# Side-chain substitutions in a minibinder against a tail terminator

A site that mixes exposed hydrophobic side chains with charged loops poses a double problem: a binder must cover the nonpolar surface while finding partners for the polar groups it shields from water. The target here, a tail terminator from Gammaproteobacteria, presents such a site across a helix, several strands and their adjoining loops. All structures and binding effects described here are computed predictions, not measurements.

Target sequence: MNILSEARKALIARLEMITVANGYRTDAGTNVRSGWLNEVLASSKTALPLIVVSKAKGLDPEPGAGVIKTFCGFNIIGAVQAGVDDYEDALDDLELDILRCVGPVIGAHIRWAPPGVCGLSLGPAEQFPPGAGEPAASVLVPVYLHAVVRTET

Starting binder, 63 residues in two helices: SDEDKLKRKIGEKYEEMMEDLAKEVKEKGLSPSEGQDVYDEKKVKFIPWAIQEVVKFQEEEEN

Backbone model:
């Protein structure tokens, strides 16, 4: 079992719960993509709102007795249509949905994550307003999944 | 195809980003850790830009 891959897959599955039916403000969870350039662009057809999960630099690992605790970095990028009258509210709603969905649980078991993922922490969100003629607005939320890896077999 | 042109446009921009990164690493003598920080910073801006290009392409096809 690859805990790093399982942590990534669990994050994706968790973000897929972001739907109005599940009590969120948006349906962005119906359109979650992961990976880097190839997966983001695998299809030229994309619905907004959109969530992209991209691997990012993690934090320094922490050693323990027979284990190492890693902080696996991801950027969660949400995008909304910018052609509506007030894209700022739509973008704020998506940011809040992401924060609510993954909410920080430092040092506690995350029930939606596989064994070995013991926590999650967030970095500061950054919004990317649309430039002239750009049809979308984006928000980037950095996250760190705290995963424990055994250093002995 | 027009989809292939989109993928090439995005791929070429990514290559340009990587060339700029390599130049910066060489000119500033960056360590591997410092180079990774610069790469992460450039990637942060690249993905939102790529999303714009895909959405523009989709809107043009719908017209």
């Amino acid at each position: 079992m690859n805990i790093l891959s399982e942590a990534r897959k669990a994050l994706i599955a968790r973000l897929e719960m972001i739907t109005v039916a599940n009590g969120y403000r948006t349906d962005a969870g119906t359109n979650v993509r992961s990976g880097w350039l190839n997966e983001v662009l695998a299809s030229s057809k994309t619905a907004l709102p959109l969530i992209v999960v991209s691997k990012a630099k993690g934090l320094d690992p922490e050693p323990g007795a027979g284990v190492i605790k890693t902080f696996c970095g991801f950027n969660i990028i949400g995008a909304v249509q910018a052609g509506v009258d007030d894209y700022e509210d739509a973008l704020d709603d998506l940011e809040l949905d992401i924060l609510r969905c993954v909410g920080p649980v430092i040092g506690a078991h995350i029930r939606w994550a596989p064994p070995g993922v013991c926590g999650l922490s967030l970095g500061p969100a950054e919004q990317f307003p649309p430039g002239a003629g750009e049809p979308a607005a984006s928000v980037l939320v950095p996250v760190y999944l705290h995963a424990v890896v055994r250093t002995e077999t | 195809s027009d989809e292939d042109k989109l993928k090439r446009k995005i791929g070429e921009k990514y290559e340009e980003m990587m060339e700029d990164l390599a130049k910066e690493v060489k000119e500033k003598g960056l360590s591997p850790s410092e180079g990774q920080d610069v790469y992460d910073e450039k990637k942060v801006k690249f993905i939102p830009w790529a999303i714009q290009e895909v959405v523009k392409f989709q809107e043009e096809e719908e017209n």

Each variant is made from and compared with the incumbent, the best design up to that point.

## The second helix and the target's loops

Variant 1, D37→Y + Q52→F + E59→Y, ranks worse than the starting design. In that design, binder D37 forms a salt bridge with target K57, binder Q52 hydrogen-bonds to the backbone of target A136, and binder E59 hydrogen-bonds to target Q81. Aromatic rings would plausibly disrupt these pairings, but the variant cannot be placed reliably on the target, so its own contacts are unknown.

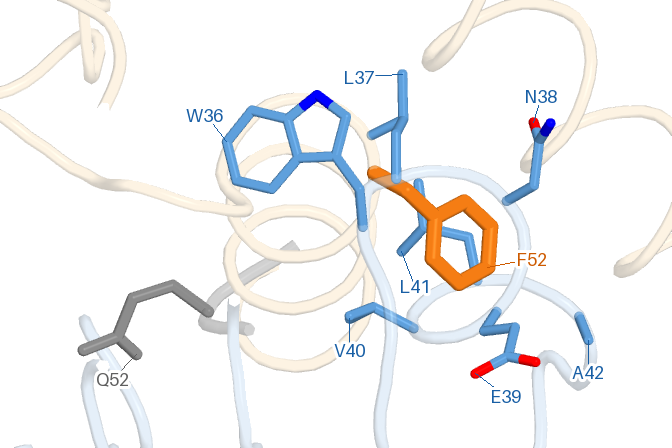
Q52→F laid onto the earlier design's pose, with target W36 through A42; in close-ups the old side chain is gray, the new one orange and the target's residues blue. In every panel, a dashed line is a polar contact in that particular model; the text counts only contacts that most of the models share.

Variant 2, S33→G + G35→A + Y39→F, ranks about the same and is not kept. Binder position 33 grazes target K57 with either side chain, position 35 has no steady contact, and position 39 loses only a faint touch on target W36. Little appears to be at stake in these contacts.

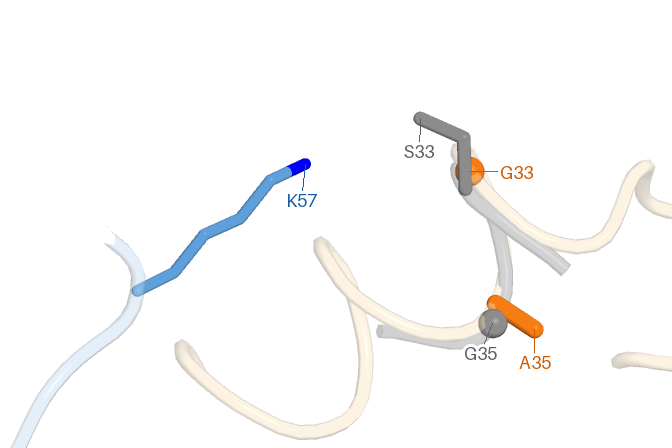
S33→G and G35→A, with target K57.

Variant 3, I47→Y + I51→V + F57→D, is expected to be a weaker binder. In the incumbent, I47 rests against target W36 and I77, I51 against target L50 and A79, and F57 against target S44. Enlarging one isoleucine and shortening the other may spoil a close hydrophobic fit, though no dependable pose emerges and the three substitutions cannot be separated.

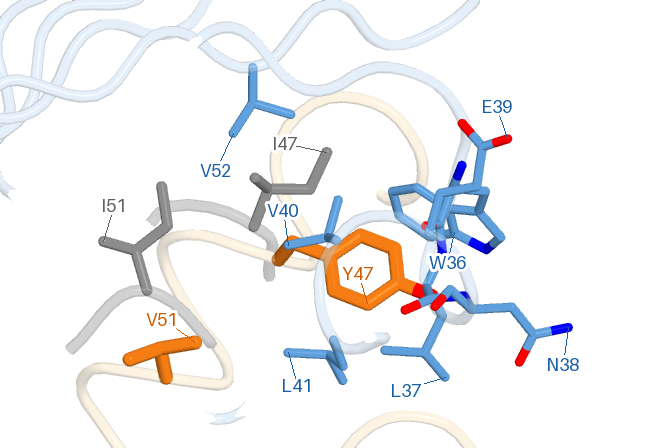
I47→Y and I51→V laid onto the earlier design's pose, with target W36 through L41 and V52.

Variant 4, E41→R + A50→T + Q52→N, ranks far better and becomes the incumbent. Binder N52 keeps the hydrogen bond to the backbone of target A136, adds one to target E134 and meets target P135. Neither R41 nor T50 of the binder touches the target steadily in this model. Farther off, binder S33 and D40 gain hydrogen bonds with target K57, while binder I10, P48 and K56 lose contact with target L37, F128 and E134, respectively. The shorter amide may let the helix settle differently along the site, but the gain belongs to the three substitutions together.

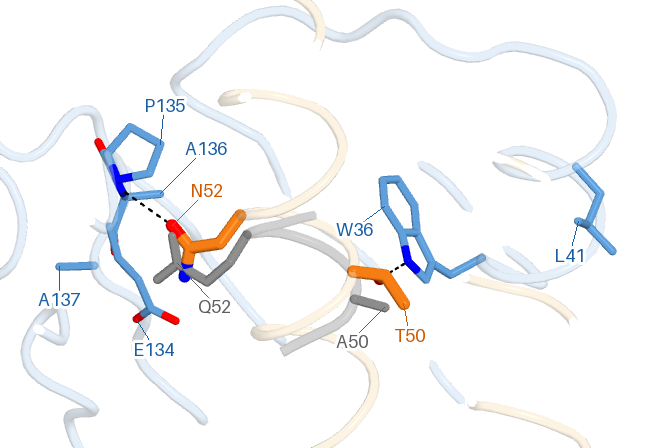
Q52→N and A50→T, with target W36, L41 and E134 through A137.

## Around the target's helix and neighbouring strands

Variant 5, K7→W, ranks far worse. Binder K7 only brushes target L41 and A42; the tryptophan lies against L41, and binder E3 loses its packing with target S44. The large indole may displace the start of the first helix, although these modest contact changes do not fully explain so large a drop.

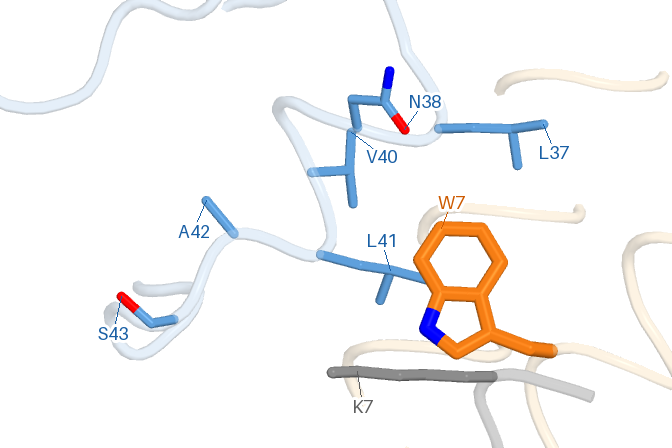
K7→W, with target L37, N38 and V40 through S43.

Variant 6, I10→K + D40→L + E59→F, is expected to be a far weaker binder. The incumbent's D40 hydrogen-bonds to the backbone of target K57, and its E59 to target Q81; leucine and phenylalanine side chains can form no such bonds. Binder K10 would also bring a charge near hydrophobic target L37. Any of these could contribute, and the variant yields no reliable pose to distinguish them.

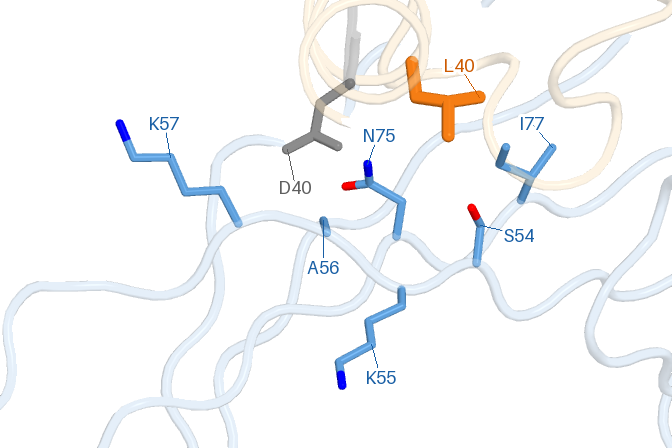
D40→L laid onto the earlier design's pose, with target S54 through K57, N75 and I77.

Variant 7, G11→L + E15→Q + K43→N, ranks better, and all three substitutions are carried forward. Binder N43 retains the lysine's hydrogen bond to target S54 but not the one to the backbone of target K55. Binder positions 11 and 15 make no steady contact before or after, so the contacts do not explain the gain. Removing a positive charge near target K55, or replacing a helical glycine, might help.

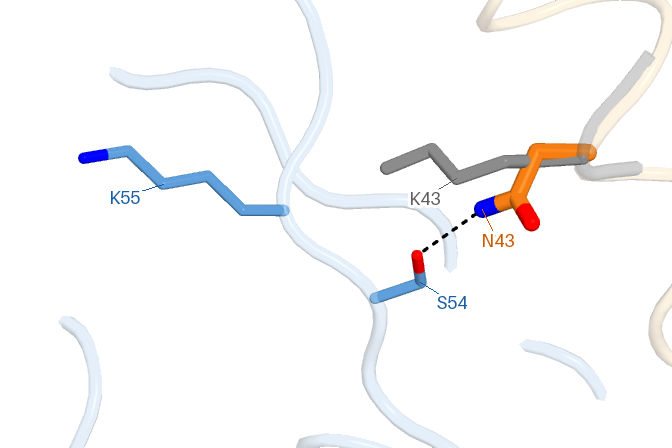
K43→N, with target S54 and K55.

## The second helix along the strands

With G35→A alone, variant 8 ranks level with the incumbent and is set aside. Neither residue engages the target, and a new contact between binder F57 and target S44 brings no evident benefit. Alanine's greater helix propensity does not register here.

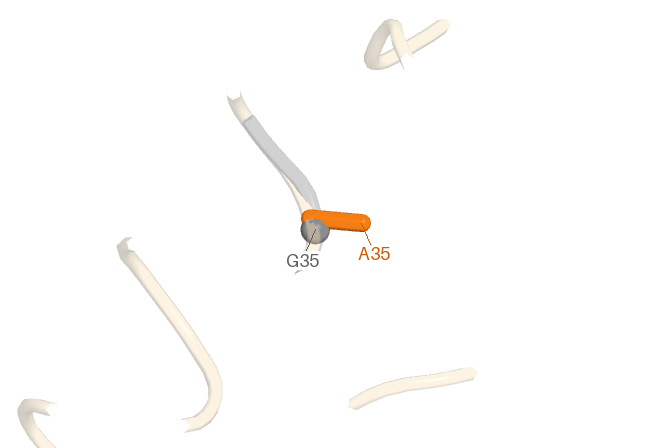
G35→A, with no target residue close enough to be drawn.

Variant 9, P48→I, is expected to be a stronger binder and becomes the incumbent. The proline touches target S138, whereas isoleucine reaches both S138 and F128. Nearby, binder R41 gains a salt bridge with target E126 and a contact with target F128, and binder V44 meets target I77, though binder N52 loses its packing against target A136. This single substitution earns the credit. Isoleucine probably covers the nonpolar strand surface more fully, and it restores the backbone NH that proline lacks, which may regularize the helix.

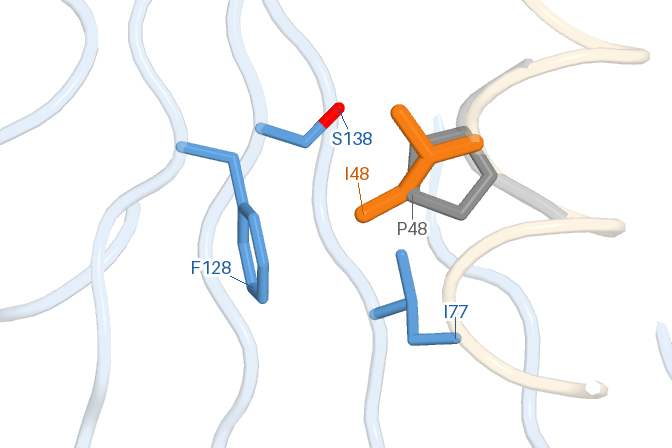
P48→I, with target I77, F128 and S138.

Variant 10, S33→W + D40→W + R41→I, ranks worse. Binder W33 lies against target K57 and binder W40 spreads over target K55, A56 and K57, but the hydrogen bonds from both positions disappear. Binder I41 keeps neither of the arginine's contacts with target E126 and F128. Binder Q36 also leaves target K57, and binder V44 leaves target N75 and I77. Bulk seems a poor exchange for polar pairing here.

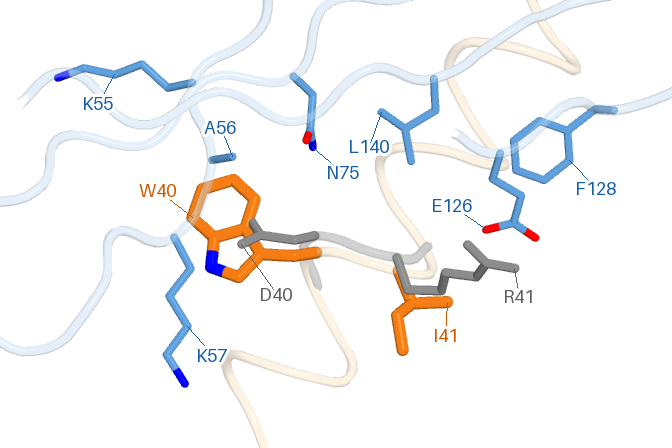
D40→W and R41→I, with target K55 through K57, N75, E126, F128 and L140.

## The flanks of the site

Variant 11 makes the reversion T50→A, ranks about the same and is not adopted. In the current incumbent, T50 both touches and hydrogen-bonds to target W36, while alanine has no steady contact. That interaction therefore appears dispensable.

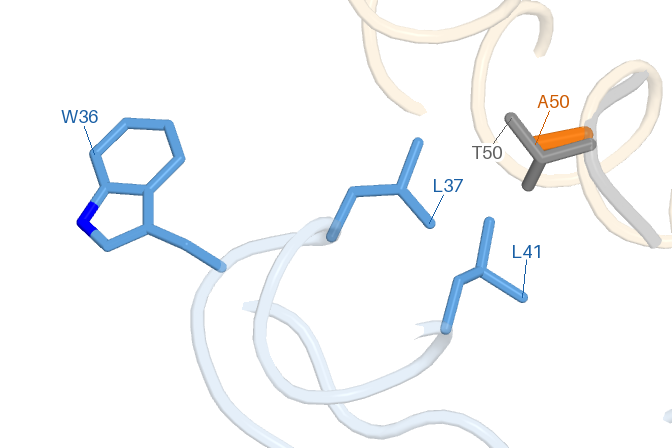
T50→A, with target W36, L37 and L41.

Variant 12, D4→E + N52→Q + E61→Q, leaves the ranking essentially unchanged and the incumbent in place. Like asparagine, binder Q52 meets target E134 and P135 and bonds to the backbone of target A136, against which it also rests. Binder position 4 stays clear of the target, and position 61 loses a marginal contact with target K45. Either amide seems to serve in this background, which cautions against crediting N52 alone for variant 4.

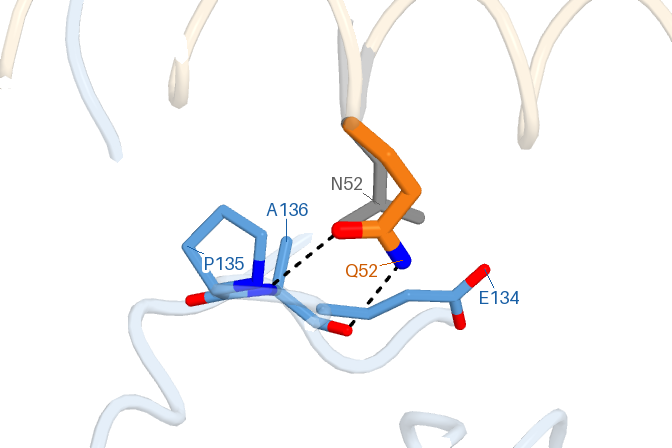
N52→Q, with target E134, P135 and A136.

Variant 13, K7→H + Q36→M + K56→G, is expected to bind about as well as the incumbent, which stays. Binder K7 by now hydrogen-bonds to the backbone of target L41; histidine bonds instead to target S44 and the backbone of target V40, while remaining against L41. Binder M36 preserves the contact with target K57. Binder G56 scarcely reaches target P135, which the lysine touched, and binder Q58 loses target K45. These changes may be minor or may offset one another.

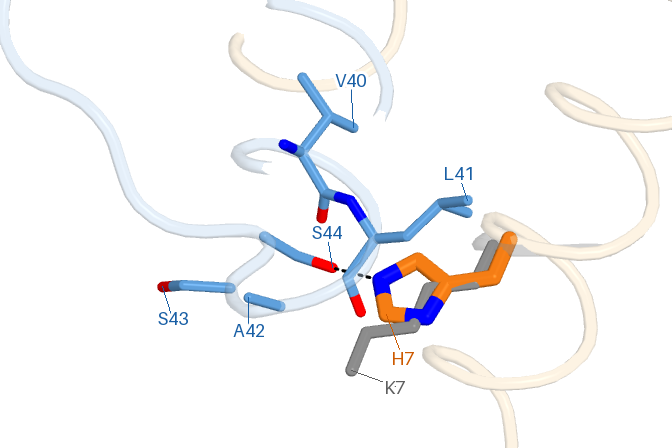
K7→H, with target V40 through S44.

For variant 14, F57→Y, the ranking holds steady and the phenylalanine is retained. Both rings only skim target S44, and the added hydroxyl finds no partner on the target.

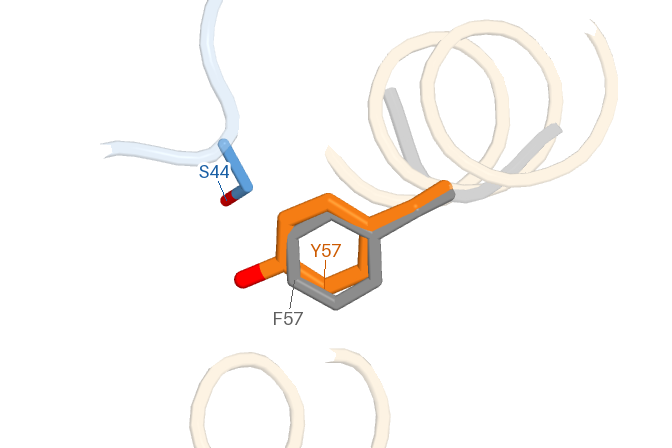
F57→Y, with target S44.

Variant 15, K7→F + R41→D + V55→M, ranks on a par with the incumbent and is not kept. Binder F7 trades the lysine's hydrogen bond for contact spanning target V40, L41 and S44, and binder M55 meets target L48 and P135 as valine does. Binder D41 loses the arginine's contacts with target E126 and F128, and the bond from binder E59 to target Q81 lapses. Unless something compensates, neither polar pairing is essential. The tolerance of phenylalanine suggests that tryptophan's difficulty at binder position 7 reflects its size or the earlier background, rather than aromatic character.

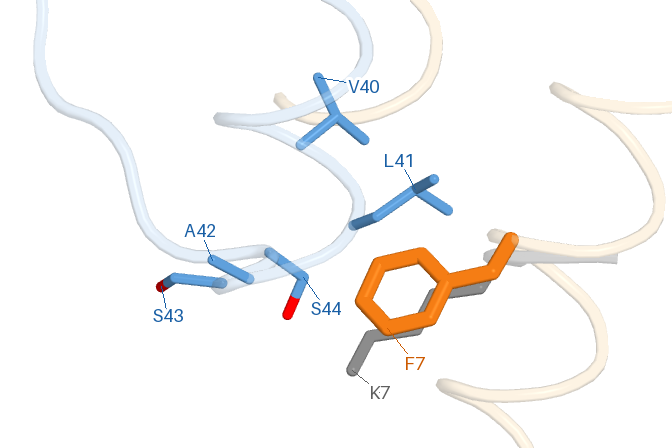
K7→F, with target V40 through S44.

Variant 16, Q36→I, is expected to be a comparable binder, and glutamine stays. Isoleucine lies against target K57 just as glutamine and methionine do, suggesting that this contact needs no particular polar group.

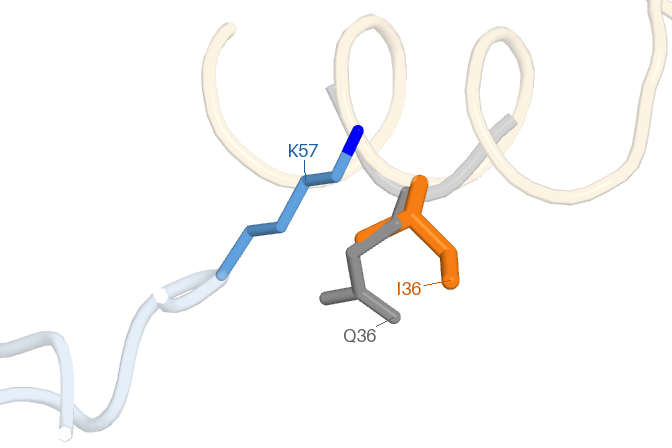
Q36→I, with target K57.

## Toward the binder's termini

Variant 17, D2→E + D4→E + L11→G, ranks about the same and is not carried forward. The two acidic positions remain off the interface. The incumbent's L11 now touches target L41, and glycine gives up that contact at no apparent cost, so the leucine does not seem necessary at this stage.

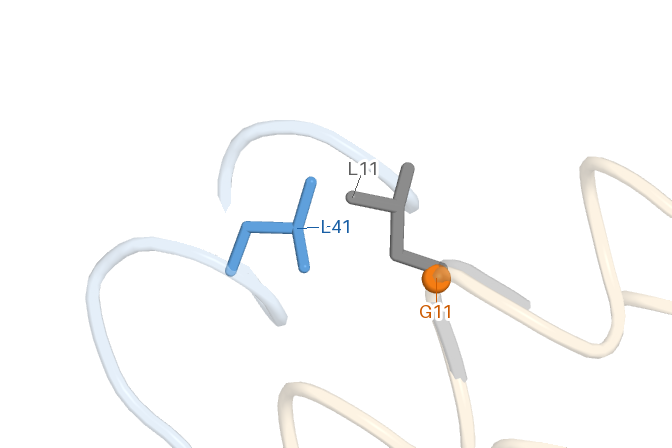
L11→G, with target L41.

In variant 18, E61→H makes no appreciable difference to the ranking, and the incumbent stands. The glutamate has only a glancing contact with target K45 and histidine has no steady one, consistent with a position beyond the working interface.

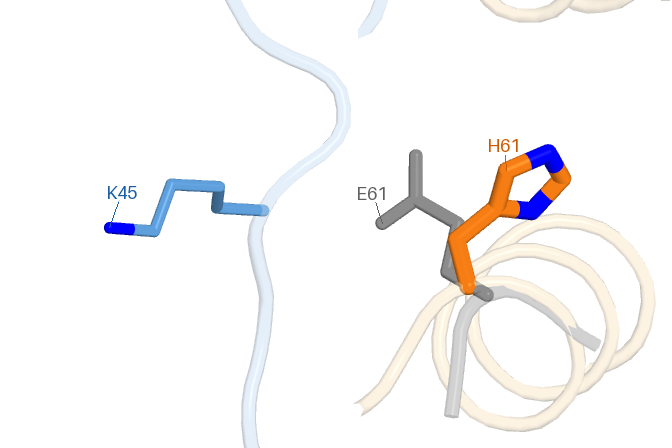
E61→H, with target K45.

## The whole interface

The best design overall is variant 9, which ranks far better than the start and has a confidently predicted interface. It carries G11→L + E15→Q + E41→R + K43→N + P48→I + A50→T + Q52→N.

Final binder sequence: SDEDKLKRKILEKYQEMMEDLAKEVKEKGLSPSEGQDVYDRKNVKFIIWTINEVVKFQEEEEN

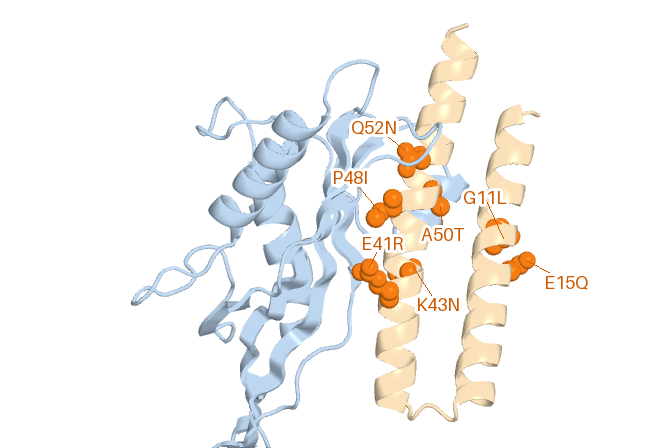
The whole final complex, with the target pale blue, the binder pale orange and the side chains that differ from the start as orange spheres.

The predictions favor a second helix with a central stripe of medium-sized aliphatic side chains. Binder V44 covers target N75, I77, F128 and L140; binder I47 covers target W36, V52 and I77; and binder I51 covers target W36, L50 and A79. The clearest single preference is for isoleucine over proline at binder position 48, facing target F128 and S138.

Around that stripe, the favored side chains are compact and polar, although the evidence comes from combined substitutions. Binder S33, D37 and D40 pair with target K57, binder N43 with target S54, and an amide at binder position 52 with the backbone of target A136. Binder positions 36, 50, 57 and 61 accept the alternatives tried singly, and position 7 accommodates lysine, histidine or phenylalanine.

The predictions disfavor tryptophan at binder position 7, the combined alteration of I47, I51 and F57, and the exchange of several polar contacts at once for bulky hydrophobic ones, particularly around target K57.